# Nanobody Design Against a GGDEF Domain-Containing Protein

The target was a GGDEF domain-containing protein from Actinomycetota.

Target sequence: MAVGDTYNIDHVANEIRRLRAAGVTQVCLLVCTAGEPDSSSPPGATTHAAVLRKAAHLFLISLRATDLVVRVADDRFAVLLSNADHSAGYRVRQRLWEQAAMLNLESGPPLLELQVDVYSGPPVARRLCRHLTQSPGSHVSAAVEGPDGS

Starting nanobody, numbered sequentially along the chain: EVQLVESGGGLVRAGGSLRLSCAASLRIFNSNLYDIGWFRQDPGKEREFVAAIILLVDDTSYPDSVKGRFTISKDNARNAVYLQMNNLKPEDTAVYYCAVARVGGFSAESIDYWGQGTQVTVSS

Modelled complex:
Amino acid sequence: MAVGDTYNIDHVANEIRRLRAAGVTQVCLLVCTAGEPDSSSPPGATTHAAVLRKAAHLFLISLRATDLVVRVADDRFAVLLSNADHSAGYRVRQRLWEQAAMLNLESGPPLLELQVDVYSGPPVARRLCRHLTQSPGSHVSAAVEGPDGS
Amino acid sequence: EVQLVESGGGLVRAGGSLRLSCAASLRIFNSNLYDIGWFRQDPGKEREFVAAIILLVDDTSYPDSVKGRFTISKDNARNAVYLQMNNLKPEDTAVYYCAVARVGGFSAESIDYWGQGTQVTVSS
Repeated sequence: MAVGDTYNIDHVANEIRRLRAAGVTQVCLLVCTAGEPDSSSPPGATTHAAVLRKAAHLFLISLRATDLVVRVADDRFAVLLSNADHSAGYRVRQRLWEQAAMLNLESGPPLLELQVDVYSGPPVARRLCRHLTQSPGSHVSAAVEGPDGS
Repeated sequence: EVQLVESGGGLVRAGGSLRLSCAASLRIFNSNLYDIGWFRQDPGKEREFVAAIILLVDDTSYPDSVKGRFTISKDNARNAVYLQMNNLKPEDTAVYYCAVARVGGFSAESIDYWGQGTQVTVSS
């Protein structure tokens, strides 16, 4: 029996819709790419799995219970922050980087490096697929689609 | 509050198959930061790790005693985890428990929630 991936882009879009229905008008999306520092070649399967396990732990200790984390690619996660503006998104990115450095120091290899792209703006739901399928490392502010386009 | 409900246990002949199910509360699946899996226990013995999946990254783990015969999988739509047990042997006879932990790594000491258990009996 194969493991499904129903927690990809559709799950994030559905949560954004749920938040809008509940009156939440500001959301922020972080697209996180997990890997090893200074990696010029793909890791072996065991090392890759260990890096991903470390990323899962990082999210657990760094994010609130209300934040959504969804795997969207082999090495990529979407983190949805409710009730968050641009500055909150950048503060969470900084916290993730600080906590990753602490976790690396405490647990040793394999070292986790997290690349974090921040996307913010009231109407991210319809554009989510475009942003998640674009190249990692690009920052794209969502164009406003929200209340005036509803 | 997390609720875990196992089903699918029963009596089966050696060489047969069973599929166990664990229905987990929506809270577990809304927060992808859990490991979920299975332990088993013979009377008078400690619980033995059988299978685990880290929900966020779909990483699975099995001991050598069941590797190749047992497969853990998840169904996000039903908020459920399954244990497919093939080529069952009499030594697989045990009570099987669904288990959940909030931290990476999946050991008896780190389990936050246990199910009530379901009996699996494998006859010769």

All structures and binding effects described here were predicted by computation, and none was measured.

## 1. F29S/I54M

The first mutant combined F29S in the binder's CDR1 with I54M in CDR2. The starting design had no reliable modelled pose, so neither original residue could be assigned a partner. Introducing F29S/I54M was predicted to raise binding greatly.

M54 lay against target R53, while S29 only grazed target A65. A flexible methionine can fit along the aliphatic stem of an arginine, although neither change was tested alone. This mutant became the parent sequence, the best design so far and the basis for further changes.

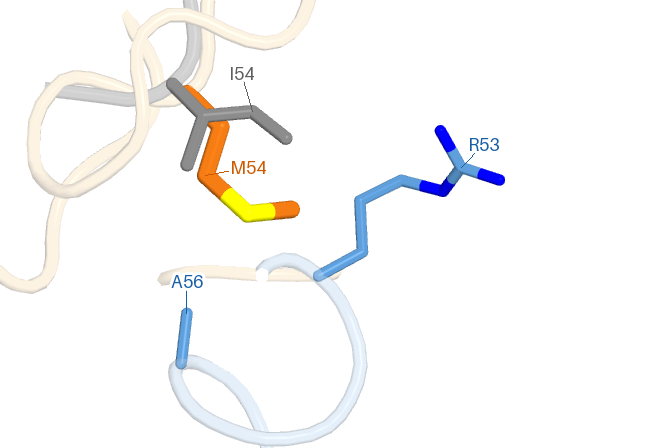
I54M near target R53 and A56, with the old side chain in gray, the new one in orange and target residues in blue. These views use one predicted model apiece and draw its polar contacts as dashes; the text follows the consensus of the predictions, so the two can differ.

## 2. I36M

Binder I36, in CDR1, made no persistent contact with the target. I36M improved predicted binding.

M36 also stayed clear of the target, but binder N30 gained a hydrogen bond to the backbone of target D67. The effect may therefore have been indirect, through the way CDR1 was supported. I36M was carried forward.

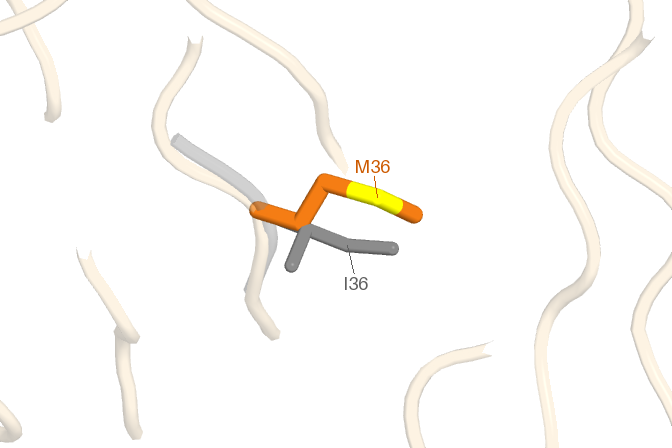
I36M, with no target residue near enough to be drawn.

## 3. V103F

In CDR3, binder V103 rested against A56 and H57 on a target helix. With V103F, the binder was expected to bind far less strongly.

F103 contacted target L60 instead, and binder R102 lost its own contact with L60. The ring was probably too bulky for the valine's place and displaced its neighbor. V103 was retained.

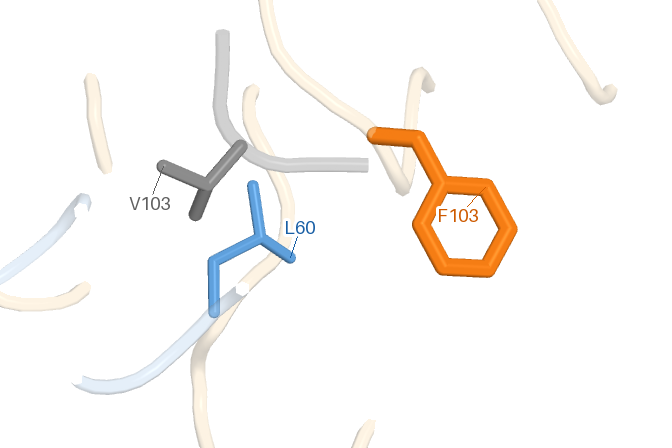
V103F beside target L60, with the old binder superimposed on the new pose.

## 4. D58T/D59N

This mutant neutralized adjacent aspartates in CDR2. Binder D58 lightly touched target R71, and D59 lay against target R53, forming a salt bridge with it. The predicted outcome of D58T/D59N for engagement of the target was a large loss.

No dependable pose remained. Removing negative charge opposite the arginines was a plausible cause, but the separate cost of each change was unknown. Both were discarded.

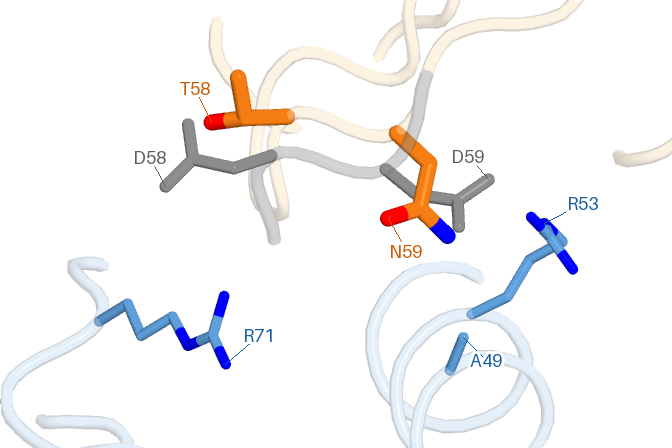
D58T and D59N with target A49, R53 and R71.

## 5. L56S/D58M

Binder L56, in CDR2, sat between the target's helical A56 and F59 and its strand residues V69, V70 and F77. Binder D58 brushed target R71. The computed effect of L56S/D58M on binding, judged against the parent sequence, was a severe reduction.

The mutant could not be placed with confidence. Serine would leave a hydrophobic pocket largely empty, and methionine would remove a charge near R71, so either could have contributed. The parent sequence stood.

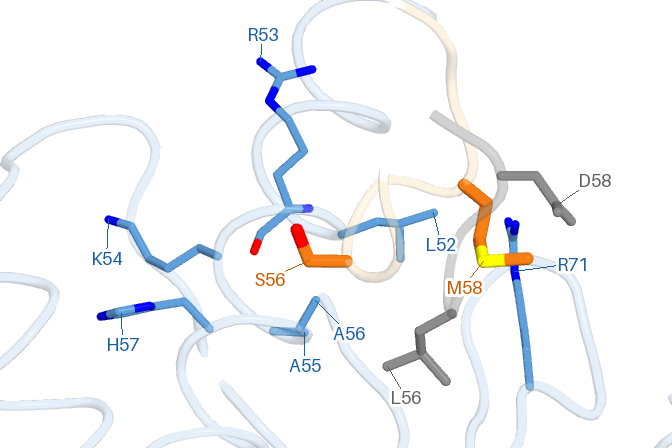
L56S and D58M superimposed on the earlier design's pose, near target residues including L52, R53, A56 and R71.

## 6. V57T

Binder V57, in CDR2, nestled against target L52 and F77, and its backbone formed a hydrogen bond with target R71. Introducing V57T was predicted to lower binding.

T57 preserved these contacts. Elsewhere, binder R27 gained a hydrogen bond to target H11, while binder N30, L33 and V103 lost contacts with target D67, V69 and H57, respectively. Threonine resembles valine in shape, so the likely liability was a hydroxyl group in nonpolar surroundings. V57 was kept.

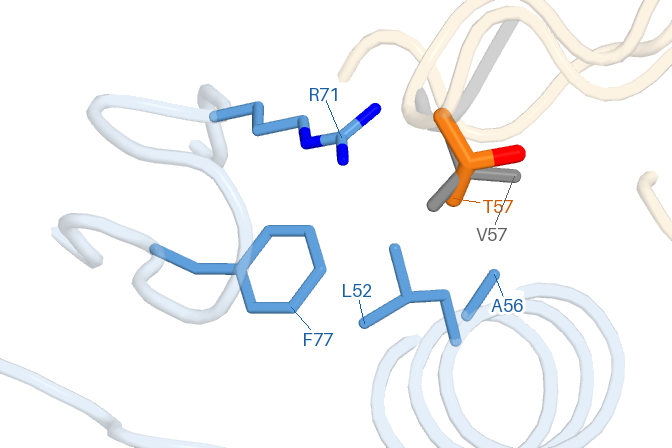
V57T among target L52, A56, R71 and F77.

## 7. S31F

Binder S31, in CDR1, had no regular partner on the target. S31F had essentially no effect on predicted binding.

F31 found no partner either, and the hydrogen bond from binder N30 to the target D67 backbone disappeared. A large hydrophobic side chain apparently offered little where it did not engage the target. The change was not adopted.

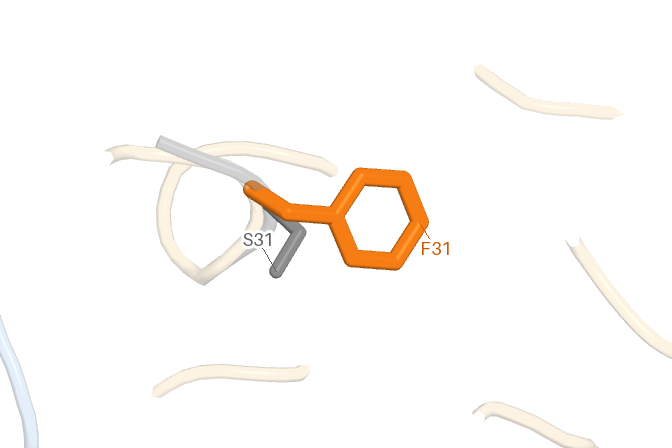
S31F, with no target residue within drawing range.

## 8. S29T/S31F/G105R

This mutant joined S29T and S31F in CDR1 with G105R in CDR3. Binder S29 grazed target A65, whereas S31 and G105 had no lasting contacts. With S29T/S31F/G105R, the binder was expected to bind more strongly.

T29 settled against target T66, D67 and L68, where a loop enters a strand. F31 and R105 made no stable contacts, binder N30 lost its hydrogen bond to target D67, and binder V103 left target H57. Threonine's extra methyl group offered a plausible explanation, since S31F alone had been neutral, but a contribution from G105R or from the combination could not be excluded. All three changes entered the parent sequence.

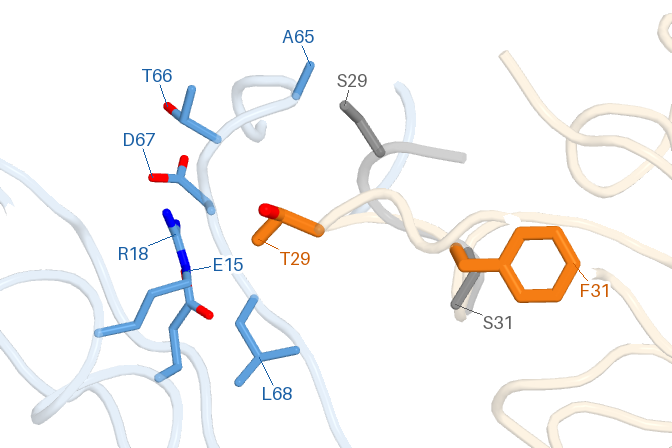
S29T and S31F, shown with target residues including A65, T66, D67 and L68.

## 9. N30V/L33A/V57F

In CDR1, binder N30 touched target A65, and L33 covered target F59, L60 and V69. In CDR2, V57 contacted target L52 and F77 and made its backbone hydrogen bond to R71. The modelled outcome of N30V/L33A/V57F for engagement of the target was a major loss.

No credible pose emerged. Alanine may have uncovered the hydrophobic patch beneath L33, and phenylalanine may have crowded the V57 site, but the three changes could not be separated. None was retained.

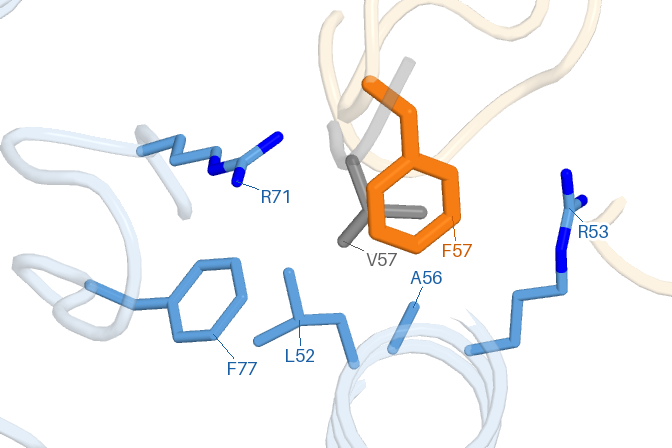
V57F with target L52, R53, A56, R71 and F77.

## 10. V57D

This change placed a carboxylate where binder V57 met target L52 and F77 and bonded through its backbone to R71. The predicted effect of V57D on binding, relative to the parent sequence, was a large reduction.

The pose shifted, leaving D57 only glancing contacts with target M1, A49 and R71. Binder T29 lost target T66, D67 and L68, while binder N30 gained hydrogen bonds to the target backbone at D67 and V69. Burying a charge against nonpolar residues is costly, and the nearby arginine evidently did not compensate. The mutant was set aside.

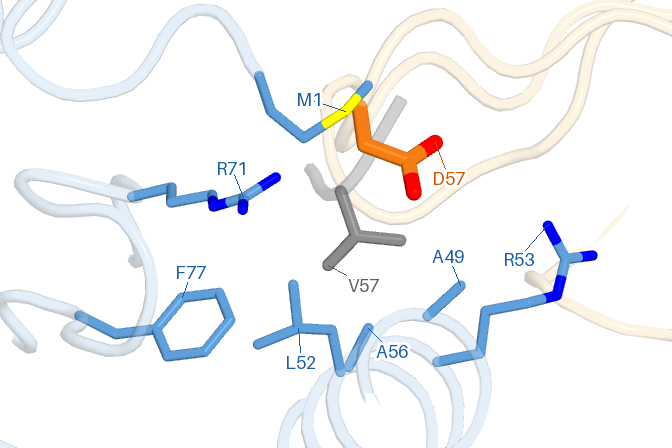
V57D with target residues including M1, A49, L52, R71 and F77.

## 11. L56M

Binder L56 filled the pocket lined by target A56, F59, V69, V70 and F77, and methionine offered an unbranched side chain of similar size. Introducing L56M was predicted to lower binding sharply.

In a shifted pose, M56 touched target R71 and F77 and formed a backbone hydrogen bond to R71, but missed the rest of the pocket. In CDR1, T29 lost target T66 and D67, and N30 moved from target A65 to D67 and V69. Hydrophobicity alone seemed insufficient without leucine's branched shape. L56 stayed.

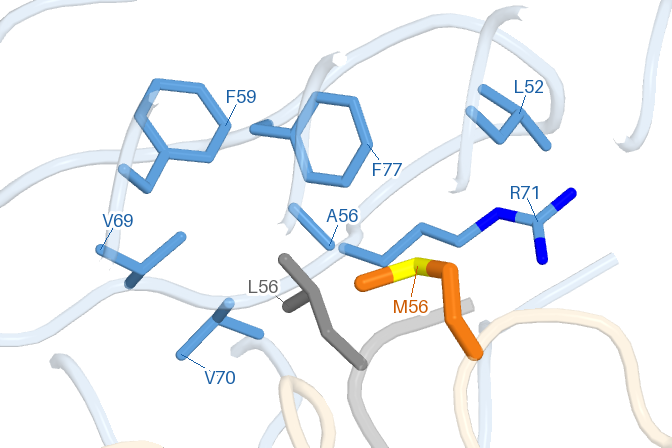
L56M with target residues including A56, F59, V69, V70 and F77.

## 12. L56S

Here serine replaced binder L56, between the target's helix and strands, without the accompanying D58M of mutant 5. L56S greatly weakened predicted binding.

S56 made a backbone hydrogen bond to target R71 but none of leucine's nonpolar contacts, and the CDR1 contacts rearranged much as with L56M. A small polar side chain presumably could not fill the pocket. This change alone was thus enough for a large predicted loss, and it was rejected.

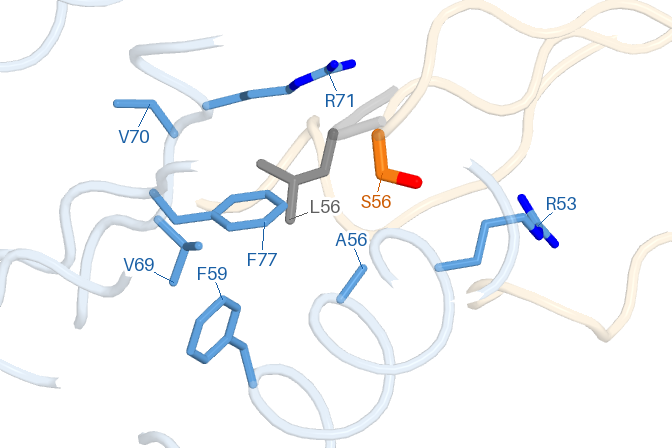
L56S with target residues including A56, F59, V69, R71 and F77.

## 13. R27F/L56R

Binder R27, in CDR1, formed a hydrogen bond with target H11, while binder L56 occupied the hydrophobic pocket. With R27F/L56R, the binder was expected to bind much less strongly.

The prediction gave no trustworthy pose. Arginine would bring positive charge into a nonpolar site beside target R71, making L56R the likelier cause, although R27F also removed a hydrogen-bonding group. Neither change was kept.

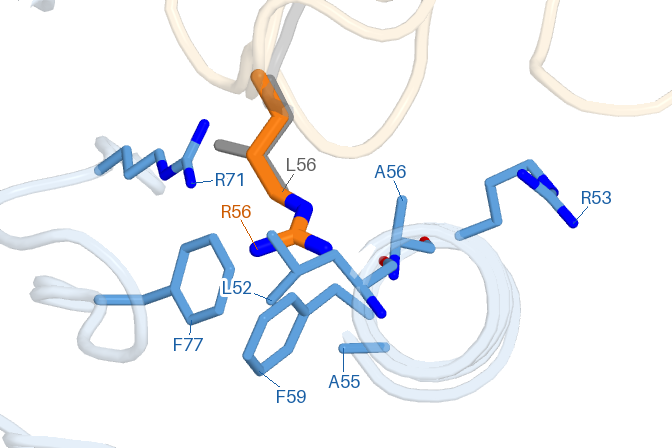
L56R superimposed on the earlier design's pose, near target residues including A56, F59, R71 and F77.

## 14. L56F

This mutant offered an aromatic ring in place of binder L56, whose partners included target F59 and F77. The computed outcome of L56F for engagement of the target was a large loss.

F56 contacted target L52, A56 and F77, with a backbone hydrogen bond to R71, but no longer reached F59, V69 or V70. The pose moved, and binder T29 exchanged its contacts with target T66, D67 and L68 for a hydrogen bond to the A65 backbone. The ring was probably too broad to sit as leucine had. The parent sequence was unchanged.

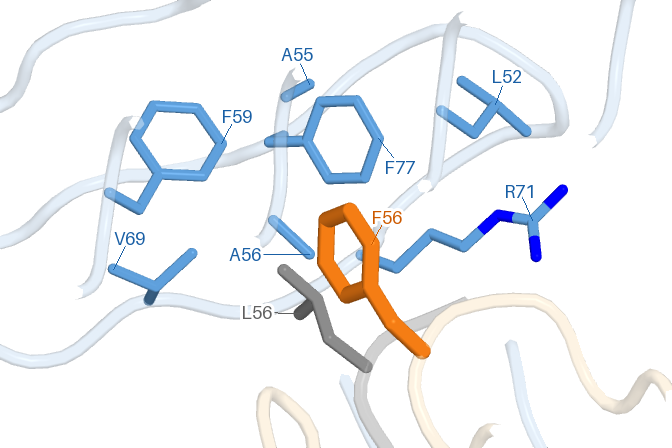
L56F with target residues including L52, A56, F59, V69 and F77.

## 15. L56I

Isoleucine matched the size of binder L56, in the pocket between target F59 and F77, but branched closer to the backbone. The modelled effect of L56I on binding, compared with the parent sequence, was a steep reduction.

The binder shifted again. I56 touched target R53, A56, R71 and F77 and made a backbone hydrogen bond to R71, but lost F59, V69 and V70. Binder T29 also left its target partners. The result for this isomer suggested that the pocket selected for shape as well as volume. Leucine was retained.

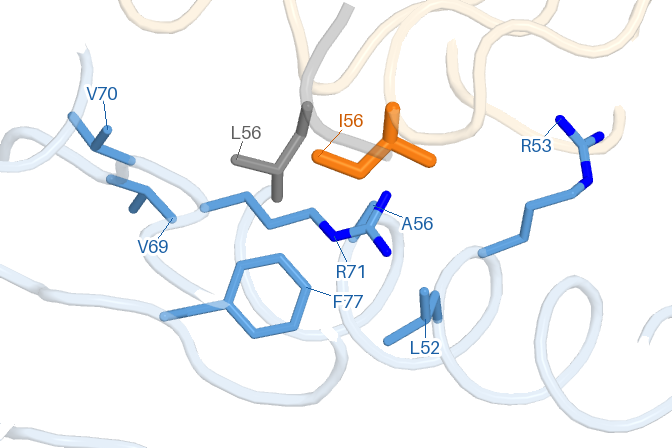
L56I with target residues including R53, A56, V69, V70 and F77.

## 16. R27L

This change replaced binder R27, the CDR1 residue hydrogen-bonded to H11 on a helix near the target's N terminus. Introducing R27L was predicted to leave binding about the same.

L27 had no consistent target contact. The lost hydrogen bond apparently contributed little, as is common for exposed polar contacts that compete with water. The parent sequence kept R27.

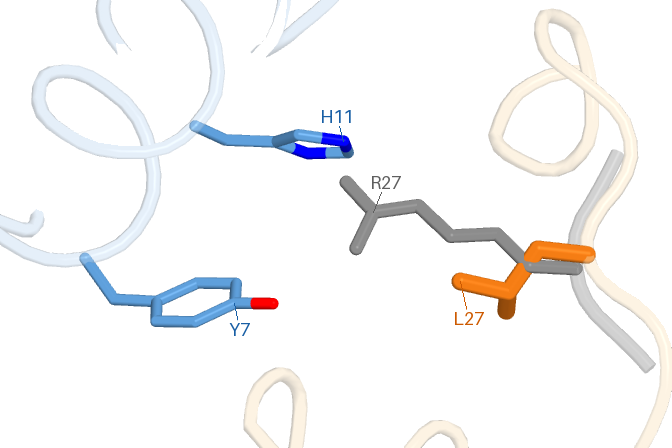
R27L near target Y7 and H11.

## 17. N30D/D58S

Binder N30, in CDR1, lay against target A65, and D58, in CDR2, formed a salt bridge with target R71 in the current parent sequence. N30D/D58S markedly weakened predicted binding.

D30 lost steady contact, and S58 only skimmed target A2, D5 and R71. Binder T29 lost target T66 and D67, and framework N76 lost its backbone hydrogen bond to target Y7. The missing salt bridge may have mattered, as may a new negative charge near target D67. The changes were not isolated, and both were dropped.

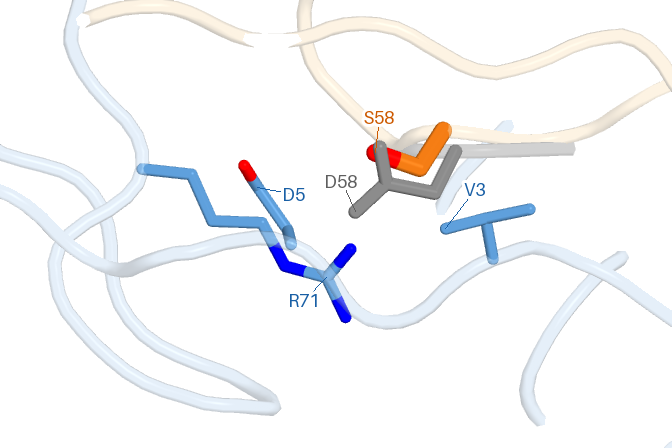
D58S with target V3, D5 and R71.

## 18. V57A

Alanine shortened binder V57, which lay against target L52 and F77 and bonded through its backbone to R71. With V57A, the binder was expected to bind far less strongly.

A57 kept L52 and the hydrogen bond but no longer reached F77. Binder D59 stopped resting against target R53, although binder D35 gained a salt bridge to R53 and binder V103 regained target H57. These gains apparently could not offset an underfilled hydrophobic site. V57 was retained.

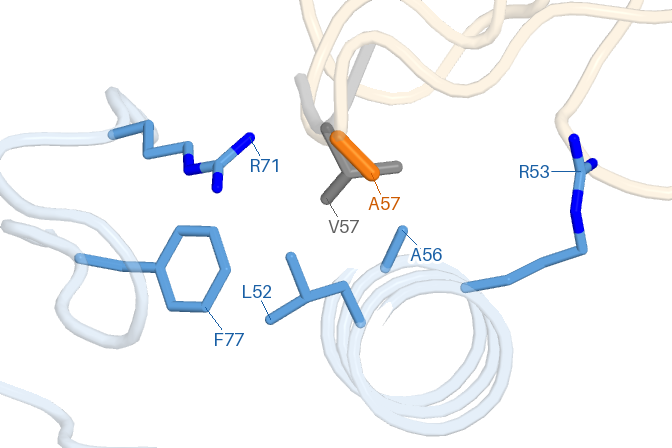
V57A with target L52, R53, A56, R71 and F77.

## The resulting design

Mutant 8 was the best design overall. It differed from the start by F29T/S31F/I36M/I54M/G105R, had a confidently modelled interface and was predicted to bind far better.

Final sequence: EVQLVESGGGLVRAGGSLRLSCAASLRITNFNLYDMGWFRQDPGKEREFVAAIMLLVDDTSYPDSVKGRFTISKDNARNAVYLQMNNLKPEDTAVYYCAVARVGRFSAESIDYWGQGTQVTVSS

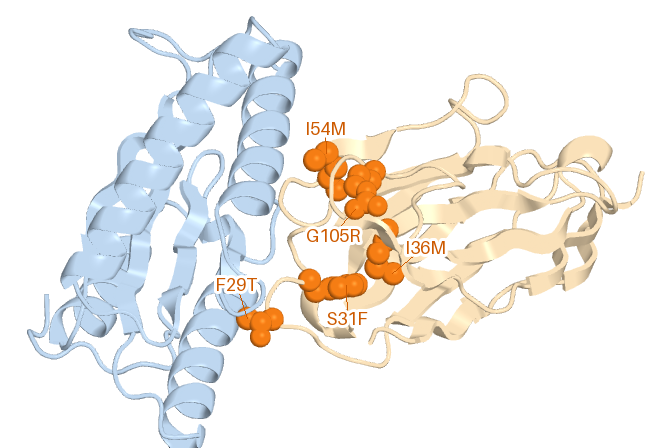
The final complex, with the target in pale blue, the binder in pale orange and side chains that differ from the start as orange spheres.

## What the predictions favored

The predictions favored a closely fitted hydrophobic center in CDR2. Binder position 56 called for leucine in the pocket formed by target A56, F59, V69, V70 and F77; even methionine and isoleucine fared far worse. Position 57 called for valine, nonpolar and large enough to reach both target L52 and F77, with its backbone bonded to R71. Beside this center, binder D58 and D59 paired with target R71 and R53, and M54 lay along R53. Keeping both acids appeared advisable, although neither was changed alone.

Around CDR2, the preferred design placed binder T29 against target T66, D67 and L68, and binder L33 over target F59, L60 and V69. Binder N30 touched target A65, N32 bonded to the target V69 backbone, and framework N76 and A77 met target Y7. Their individual contributions were not established. In CDR3, compact V103 suited the target helix at A56 and L60, leaving room for R102 to reach L60. Binder positions 27 and 31 tolerated the single changes tested, and M36 seemed to help indirectly.

The predictions argued against polar, charged or differently shaped side chains at binder positions 56 and 57, and against an aromatic ring at 103. New hydrogen bonds elsewhere did not make up for a poorer fit in the hydrophobic center.